# Substitutions in a minibinder against an insect HIF proline dioxygenase

The target is a hypoxia-inducible factor-proline dioxygenase from Neoptera, possibly a single domain of the enzyme. The site is a set of β-strands rich in aromatic and aliphatic residues, together with the adjoining loops.

Target sequence: MVACYPGHGSHYVKHVDNPNRDGRCITAIYYLNLDWDIQKNGGLLRIFPEGWRDQVADIEPLFDRILFFWSDRRNPHEVQPAFKTRYAITLWYFDAAEREEACNRYRESTCSLCSSNLHAKTQSNYRCLNTS

Starting binder, 88 residues: GYFKNNGGFPSDPVKKDPQKLVEAGVSAADVRALVEKLAALRTLFLEKLKKHGEGKPFSKEDMAELMAEIKKVEAALAKVMEQLAANQ

The predicted pose of the binder on its target:
């Protein structure tokens, strides 16, 4: 998924990628923004990790930076207004068990017209990289 | 760090310190493949960005070429993630 935020104050409101156990467990973001000056260009990724009270994590969308975080309610996040074109590539990785459960729930609760979304293959379980 | 120990990864783990992935049990070949795929992707992206200009849409052909390189990165990163999970 390639995201392009055209400048002029474009942003993304605070959200959770996977709030309802859709199977996504890891969000990976690869940033491709040359010469990004956060004070001039804005566009911070702000993360509000669960349990951090009033603390936030601010990530500059710098060239060749790769970032990983849990996709669920542990990491609500937003993109602050950007004033230069902001490029990001987002990848999601699935927990196989959660994805299977989600596919079963969807099949039980929705019409057949939505069944094509249920044929997405589940991916392997992924865990955080070791932190020092 | 920029996360407390509650659900974040360090940024740039592959670029800054790929040896830590090997120490965590990822095969050196798979770490090298990921680094090479990221390098190929960023080089291609910069070529397309220079060709089209900042903020301008890429042609359908150039976007398709970019998406093909993104899929190679996705696959290489999946192998790394799977090995980290298996070693937990």
């Amino acid at each position: 998924m390639v995201a392009c935020y055209p400048g002029h104050g474009s942003h993304y409101v605070k959200h959770v990628d996977n709030p309802n156990r859709d199977g996504r467990c890891i969000t990976a973001i690869y940033y491709l923004n040359l010469d990004w000056d956060i004070q001039k260009n804005g566009g911070l990724l702000r993360i509000f990790p669960e349990g951090w009270r009033d603390q936030v994590a601010d990530i500059e969308p710098l060239f060749d930076r790769i970032l990983f975080f849990w996709s669920d309610r542990r990491n609500p996040h937003e993109v602050q207004p950007a004033f230069k074109t902001r490029y990001a590539i987002t990848l999601w990785y699935f927990d196989a068990a959660e994805r299977e459960e989600a596919c079963n729930r969807y099949r039980e609760s929705t019409c057949s017209l939505c069944s094509s979304n249920l044929h997405a293959k589940t991916q392997s379980n992924y865990r955080c990289l070791n932190t020092s | 760090g920029y996360f407390k120990n509650n659900g974040g990864f360090p940024s740039d783990p592959v670029k800054k310190d790929p040896q830590k992935l090997v120490e965590a049990g990822v095969s050196a070949a798979d770490v090298r493949a990921l680094v090479e795929k990221l390098a190929a992707l960023r080089t291609l992206f910069l070529e397309k960005l220079k060709k089209h200009g900042e903020g301008k849409p890429f042609s359908k052909e150039d976007m398709a070429e970019l998406m093909a390189e993104i899929k190679k990165v996705e696959a290489a990163l999946a192998k790394v993630m799977e090995q980290l999970a298996a070693n937990q």

All structures here are computed, and every judgment of binding is a prediction rather than a measurement.

At the start, a short binder strand lies along target R65 to F68, while the binder's third and fourth helices cover target Y30, F63, Y87, I89 and their neighbours. Each candidate is made from the baseline, meaning the best design so far, and compared with it.

## The binder strand and its flanks

The first candidate is P10L, at a strand proline that only grazes target I66 and F68. Following this substitution, the target is predicted to be bound better, and P10L enters the baseline. The leucine makes only light contact with target I66, L67 and F68, but the pose shifts: binder N6 reaches target W52, binder R42 reaches target Y30, and the fourth helix gains contact with target A28 while giving up contacts with Y93. Proline lacks a backbone NH, so the benefit may come from a backbone better suited to strand pairing.

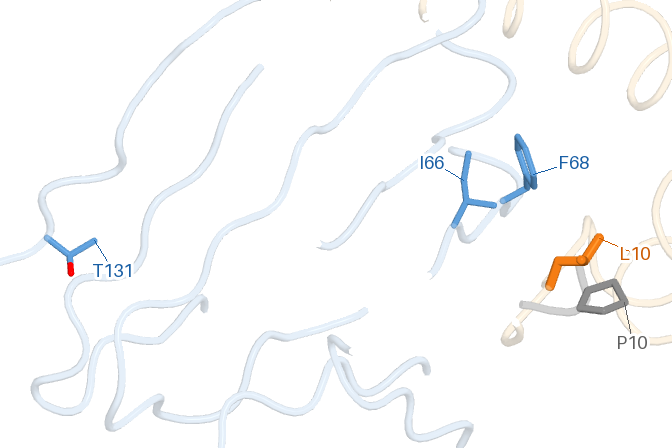
P10L beside target I66, F68 and T131, with the old side chain in gray, the new one in orange and target residues in blue. The close-ups each come from a single predicted structure, whose polar contacts are dashed; only those that persist from model to model count as bonds in the text.

F9M changes the adjacent strand residue, which rests on target L67 and shares a backbone hydrogen bond with F68. Introduced into the baseline, it produces a predicted loss in binding. Methionine keeps the bond and reaches target I47, W52 and A57, but binder N6 leaves target W52 and binder L84 leaves target F68. A flexible chain may anchor the strand less well than a ring.

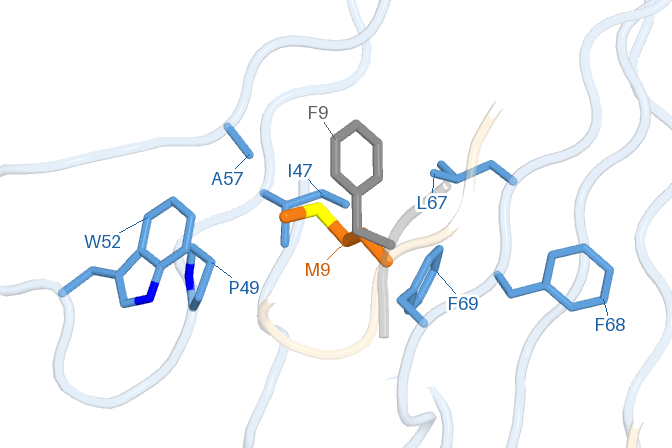
F9M among target I47, W52, A57, L67 and F68.

F9V/I70M alters the same phenylalanine along with a fourth-helix isoleucine that contacts target I89. Predicted affinity for this variant goes down. Binder M70 keeps target I89 and adds V2, whereas binder V9 only brushes target F68 and loses the backbone bond. Valine is plausibly too short, although the two effects are not separated.

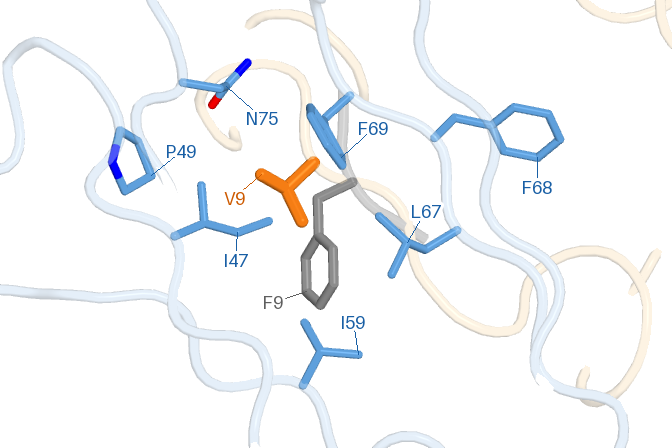
F9V with target I47, L67, F68 and F69.

N6Y replaces a first-helix asparagine that touches target P49 and W52 and bonds through its backbone to N75. For predicted binding, the substitution is inconsequential. Tyrosine settles instead against target I47, A57, I59 and F69, while the fourth helix loses contacts with target A28 and F68. The gains and losses may cancel.

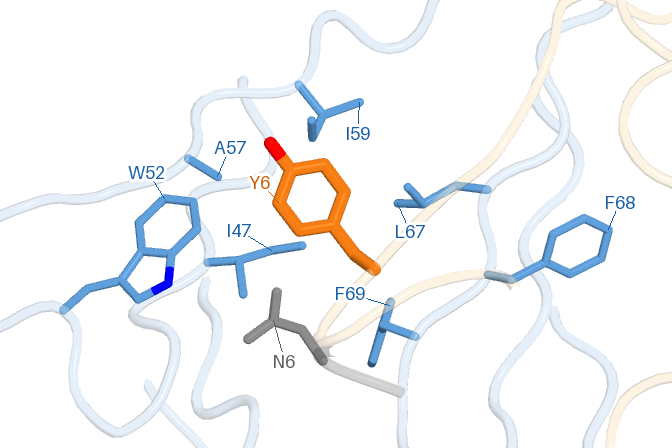
N6Y, with the old binder laid onto the new pose, near target I47, A57, I59 and F69.

V14L enlarges a loop residue just past the strand that leans on target I66. With it in place, modelled binding is about the same as for the baseline. Leucine meets the same isoleucine, suggesting that either aliphatic side chain suffices.

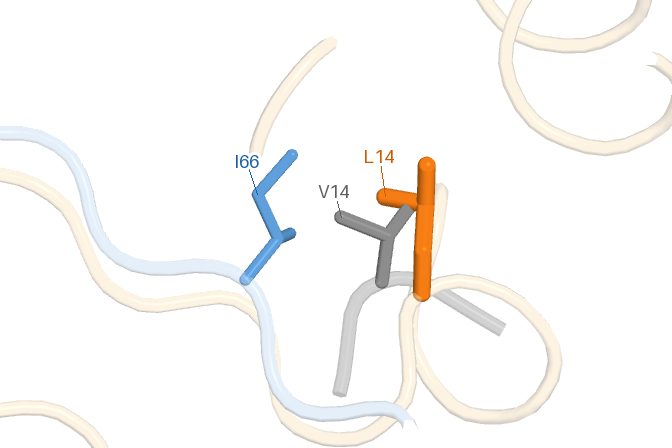
V14L next to target I66.

## The long helices and the turn before the strand

R42H/E82Y changes both long helices. Binder R42, in the third, lies against target Y30, F63 and D64 and forms a salt bridge with D64; binder E82, in the fourth, touches target Y93. Following these substitutions, the target is expected to be bound far worse. Histidine retains only target F63, and the tyrosine finds no lasting partner. New hydrogen bonds elsewhere do not compensate. Shorter and mostly uncharged, histidine is a poor stand-in for arginine, so the lost salt bridge is a likely cause, though E82Y may contribute.

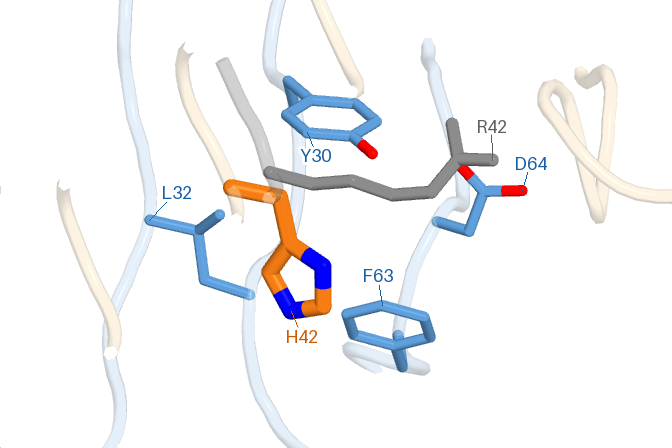
R42H with target Y30, L32, F63 and D64.

G8H adds a side chain in the turn before the strand, where glycine skims target F68, F69 and W70. Introduced into the baseline, it produces a loss in computed binding. Histidine touches target P49 and hydrogen-bonds to N75, while binder N6 loses target W52. In this baseline, the turn may need glycine's flexibility more than it needs added contacts.

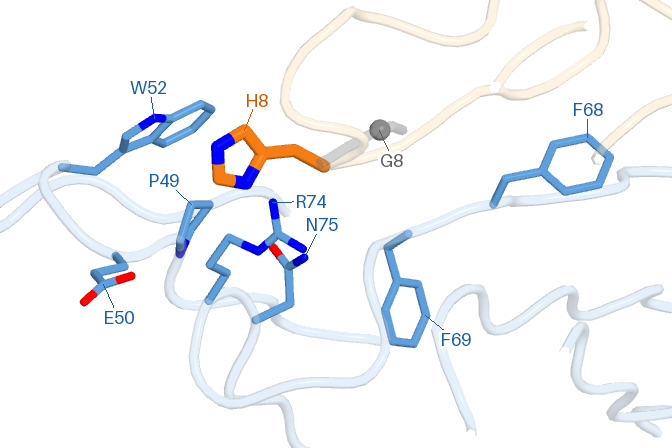
G8H near target P49, W52, F68 and N75.

L38I/R42Y pairs two third-helix substitutions, at a leucine touching target Y30 and I66 and at the arginine that bridges to target D64. Predicted affinity drops sharply. The binder cannot be placed reliably, so no new contacts can be read. Tyrosine cannot form the salt bridge, which fits the histidine result, but a β-branched isoleucine could also disturb the helix.

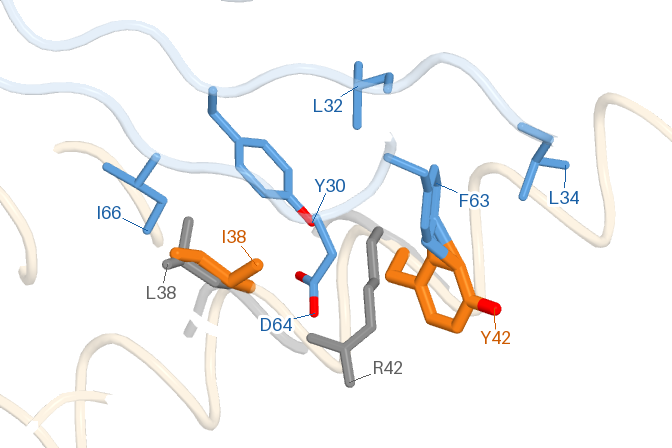
L38I and R42Y with target Y30, F63, D64 and I66.

## Around target I66, F68 and W70

S11W puts a large ring on the strand, where serine has only slight contact with target R65. The substitution is computed to be inconsequential for binding. Tryptophan lies against target I66 and pairs with its backbone, and binder K16 gains a salt bridge to target D64. Binder V14 loses target I66, however, so the ring may largely be replacing an existing contact.

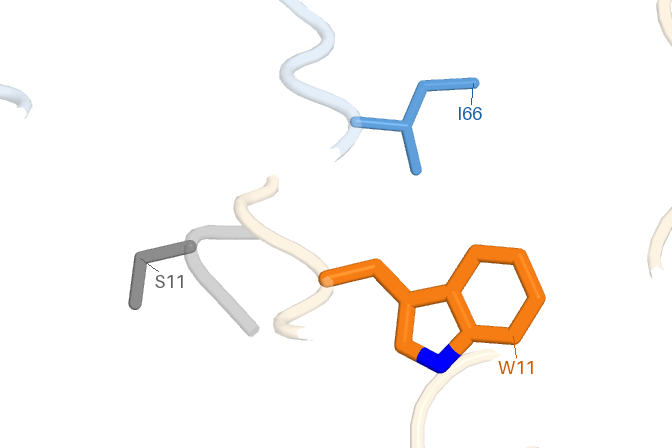
S11W beside target I66, with the old binder laid onto the new pose.

L34V shortens a third-helix binder residue at the fringe of target F68. With it in place, predicted binding is about as strong as before. Valine has no persistent target contact, and the fourth helix regains contacts with target Y93 as others lapse. The position appears peripheral.

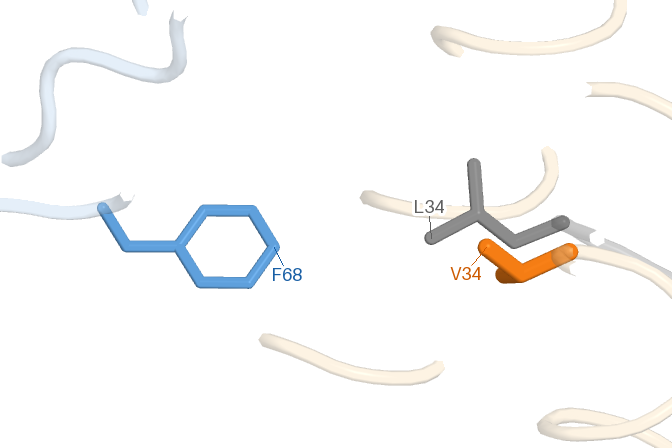
Binder L34V near target F68.

F3L removes a first-helix ring that sits against target F68 and W70. Following this substitution, the target is predicted to be bound worse than by the baseline. Leucine holds only W70, and binder N6 loses target W52. The broader phenylalanine probably spans the two target aromatics better.

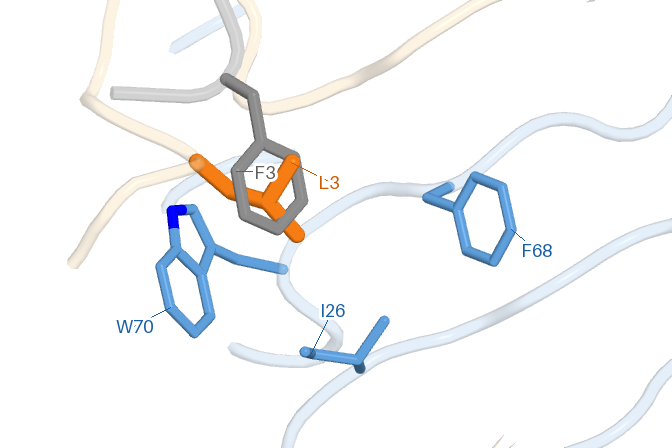
F3L with target I26, F68 and W70.

## The fourth helix and the N-terminal segment

A78E/A85G changes two fourth-helix alanines, the first just reaching target Y93 and the second resting on target W70. For predicted binding, the pair is harmful. Glutamate makes fuller contact with Y93, but glycine loses W70, and binder L77 and L84 lose target A28 and F68, respectively. Glycine may loosen the helix, or the charge may suit this aromatic surface poorly; neither is tested alone.

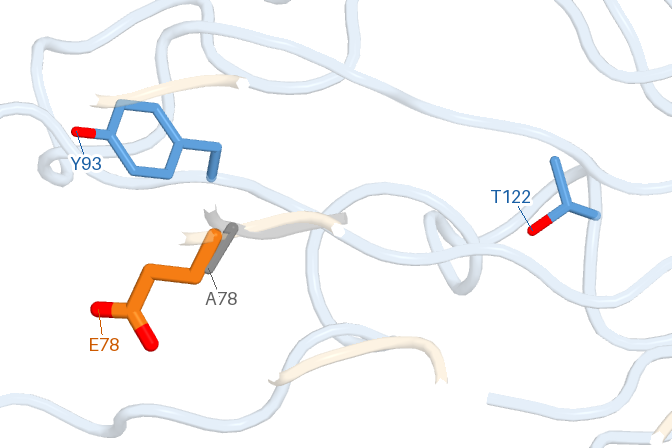
A78E near target Y93 and T122.

N6Y/M63L revisits the asparagine beside target P49, W52 and N75 and changes a fourth-helix methionine that touches target Y126. With both in place, modelled binding is weaker than for the baseline. Leucine contacts target L129 and N130, while tyrosine now makes only glancing contacts. Since N6Y alone is neutral, the loss points to M63L or to the combination.

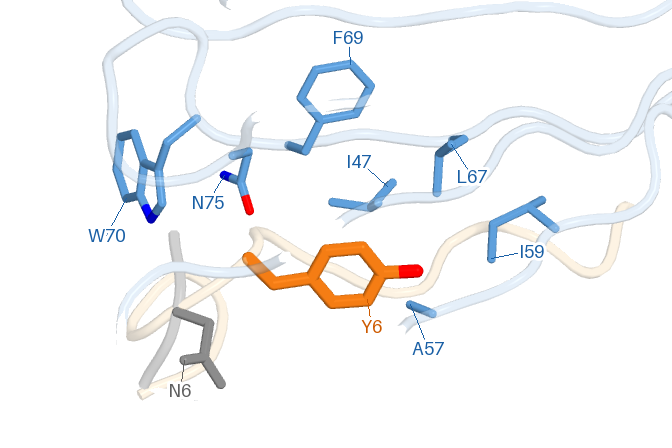
N6Y among target I59, L67, F69 and W70.

D12I/M63E replaces that same methionine and a strand aspartate now only loosely touching target R65 and I66. For predicted binding, the pair is beneficial, and both join P10L in the baseline. Binder I12 forms a backbone hydrogen bond with target I66, binder G8 bonds to target N75, and binder F9 gains target I47 and P49. Binder E63 merely skirts target M1 and V2. Isoleucine's preference for β-structure may improve strand pairing, but the credit cannot be divided. Binder N6 loses target W52 here too, so that contact alone is unlikely to explain the earlier losses.

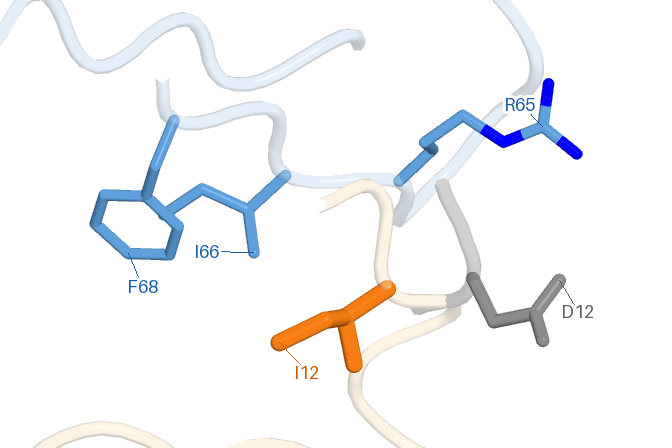
D12I alongside target R65, I66 and F68.

## The edges of the interface

G8H/S11T changes the turn glycine, whose backbone now bonds to target W70 and N75, and the strand serine, now hydrogen-bonded to target R65. Predicted affinity stays about the same. Histidine keeps those backbone bonds and adds target P49, E50 and R74, while threonine meets target I59 and L67. Binder F9 loses target P49 and W52, perhaps offsetting the gains. Either S11T or the altered baseline could explain why histidine is tolerated here.

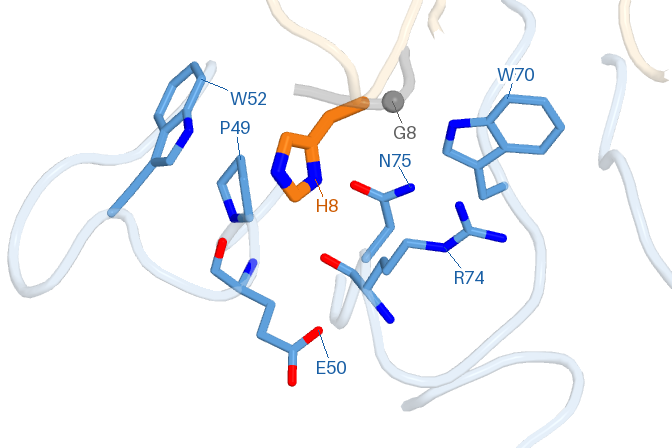
G8H with target P49, E50, W70, R74 and N75.

F58L changes a residue in the loop between the long helices that contacts target V2. Following this substitution, the target is expected to be bound about as well as by the baseline. Leucine only grazes target Y126, and binder R42 loses target Y30. Neither the V2 contact nor this one with Y30 appears essential.

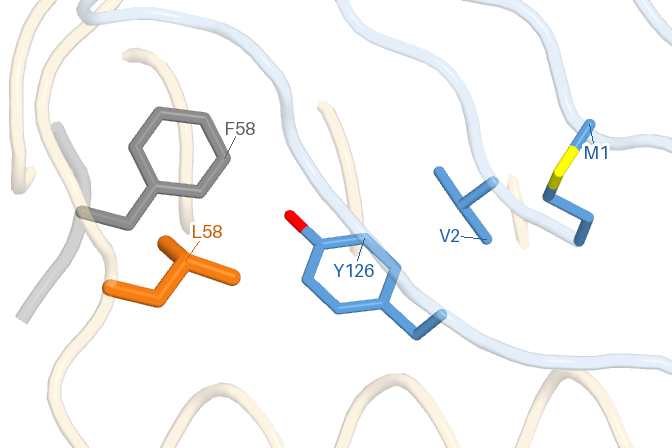
F58L near target M1, V2 and Y126.

L84M alters a leucine late in the fourth helix that lies on target F68. Introduced into the baseline, it produces no net change in predicted binding. Methionine keeps that contact, though binder R42 again leaves target Y30. A similarly sized hydrophobic chain seems to serve equally well.

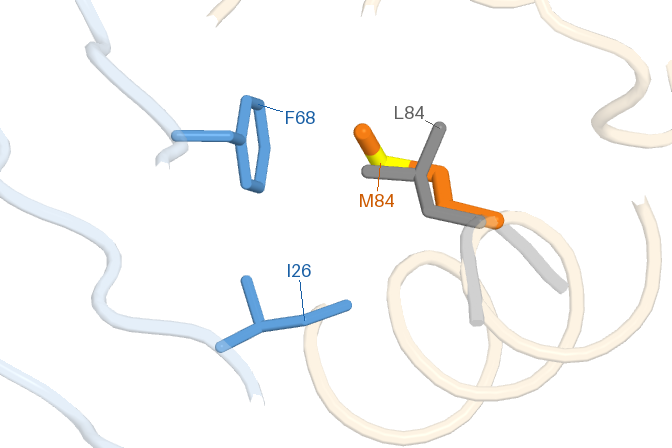
L84M beside target I26 and F68.

## The whole interface

The best design is P10L/D12I/M63E. It is predicted to bind far better than the start, and its interface is modelled with confidence.

Final sequence: GYFKNNGGFLSIPVKKDPQKLVEAGVSAADVRALVEKLAALRTLFLEKLKKHGEGKPFSKEDEAELMAEIKKVEAALAKVMEQLAANQ

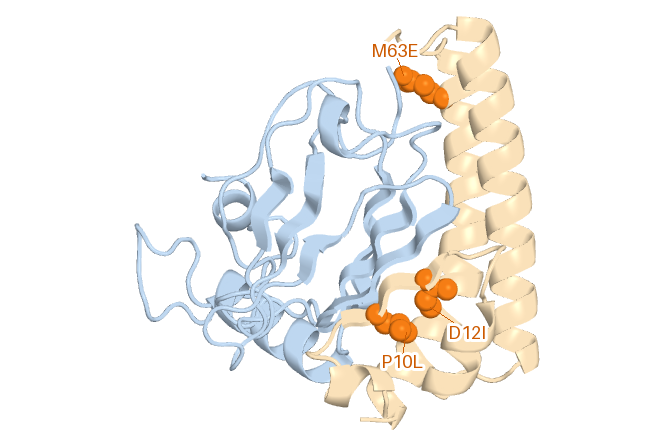
The final complex, with the target in pale blue, the binder in pale orange and the side chains of P10L/D12I/M63E as orange spheres.

The predictions favor a binder whose backbone, from position 8 to 14, pairs with target W70, F68, I66 and D64. Leucine suits binder position 10 better than proline, and isoleucine at 12 is favored in combination with glutamate at 63. Phenylalanine is preferred at binder position 3, against target F68 and W70, and at 9, against target I47, P49 and W52.

On the helices, the favored design keeps binder R42 paired with target D64. Binder L38, L41, F45, L46 and L49 cover the hydrophobic surface around target Y30, F63 and Y87, while binder L77 and M81 cover target A28 and F68, though most of these positions are never varied. Binder positions 14, 34, 58 and 84 tolerate the hydrophobic swaps tried.

The predictions argue against smaller side chains at binder positions 3 and 9 and, on the evidence of paired substitutions, against replacing R42 or introducing A78E/A85G or N6Y/M63L. They favor preserving the strand pairing, the aromatic anchors and the salt bridge over simply adding contacts at the rim.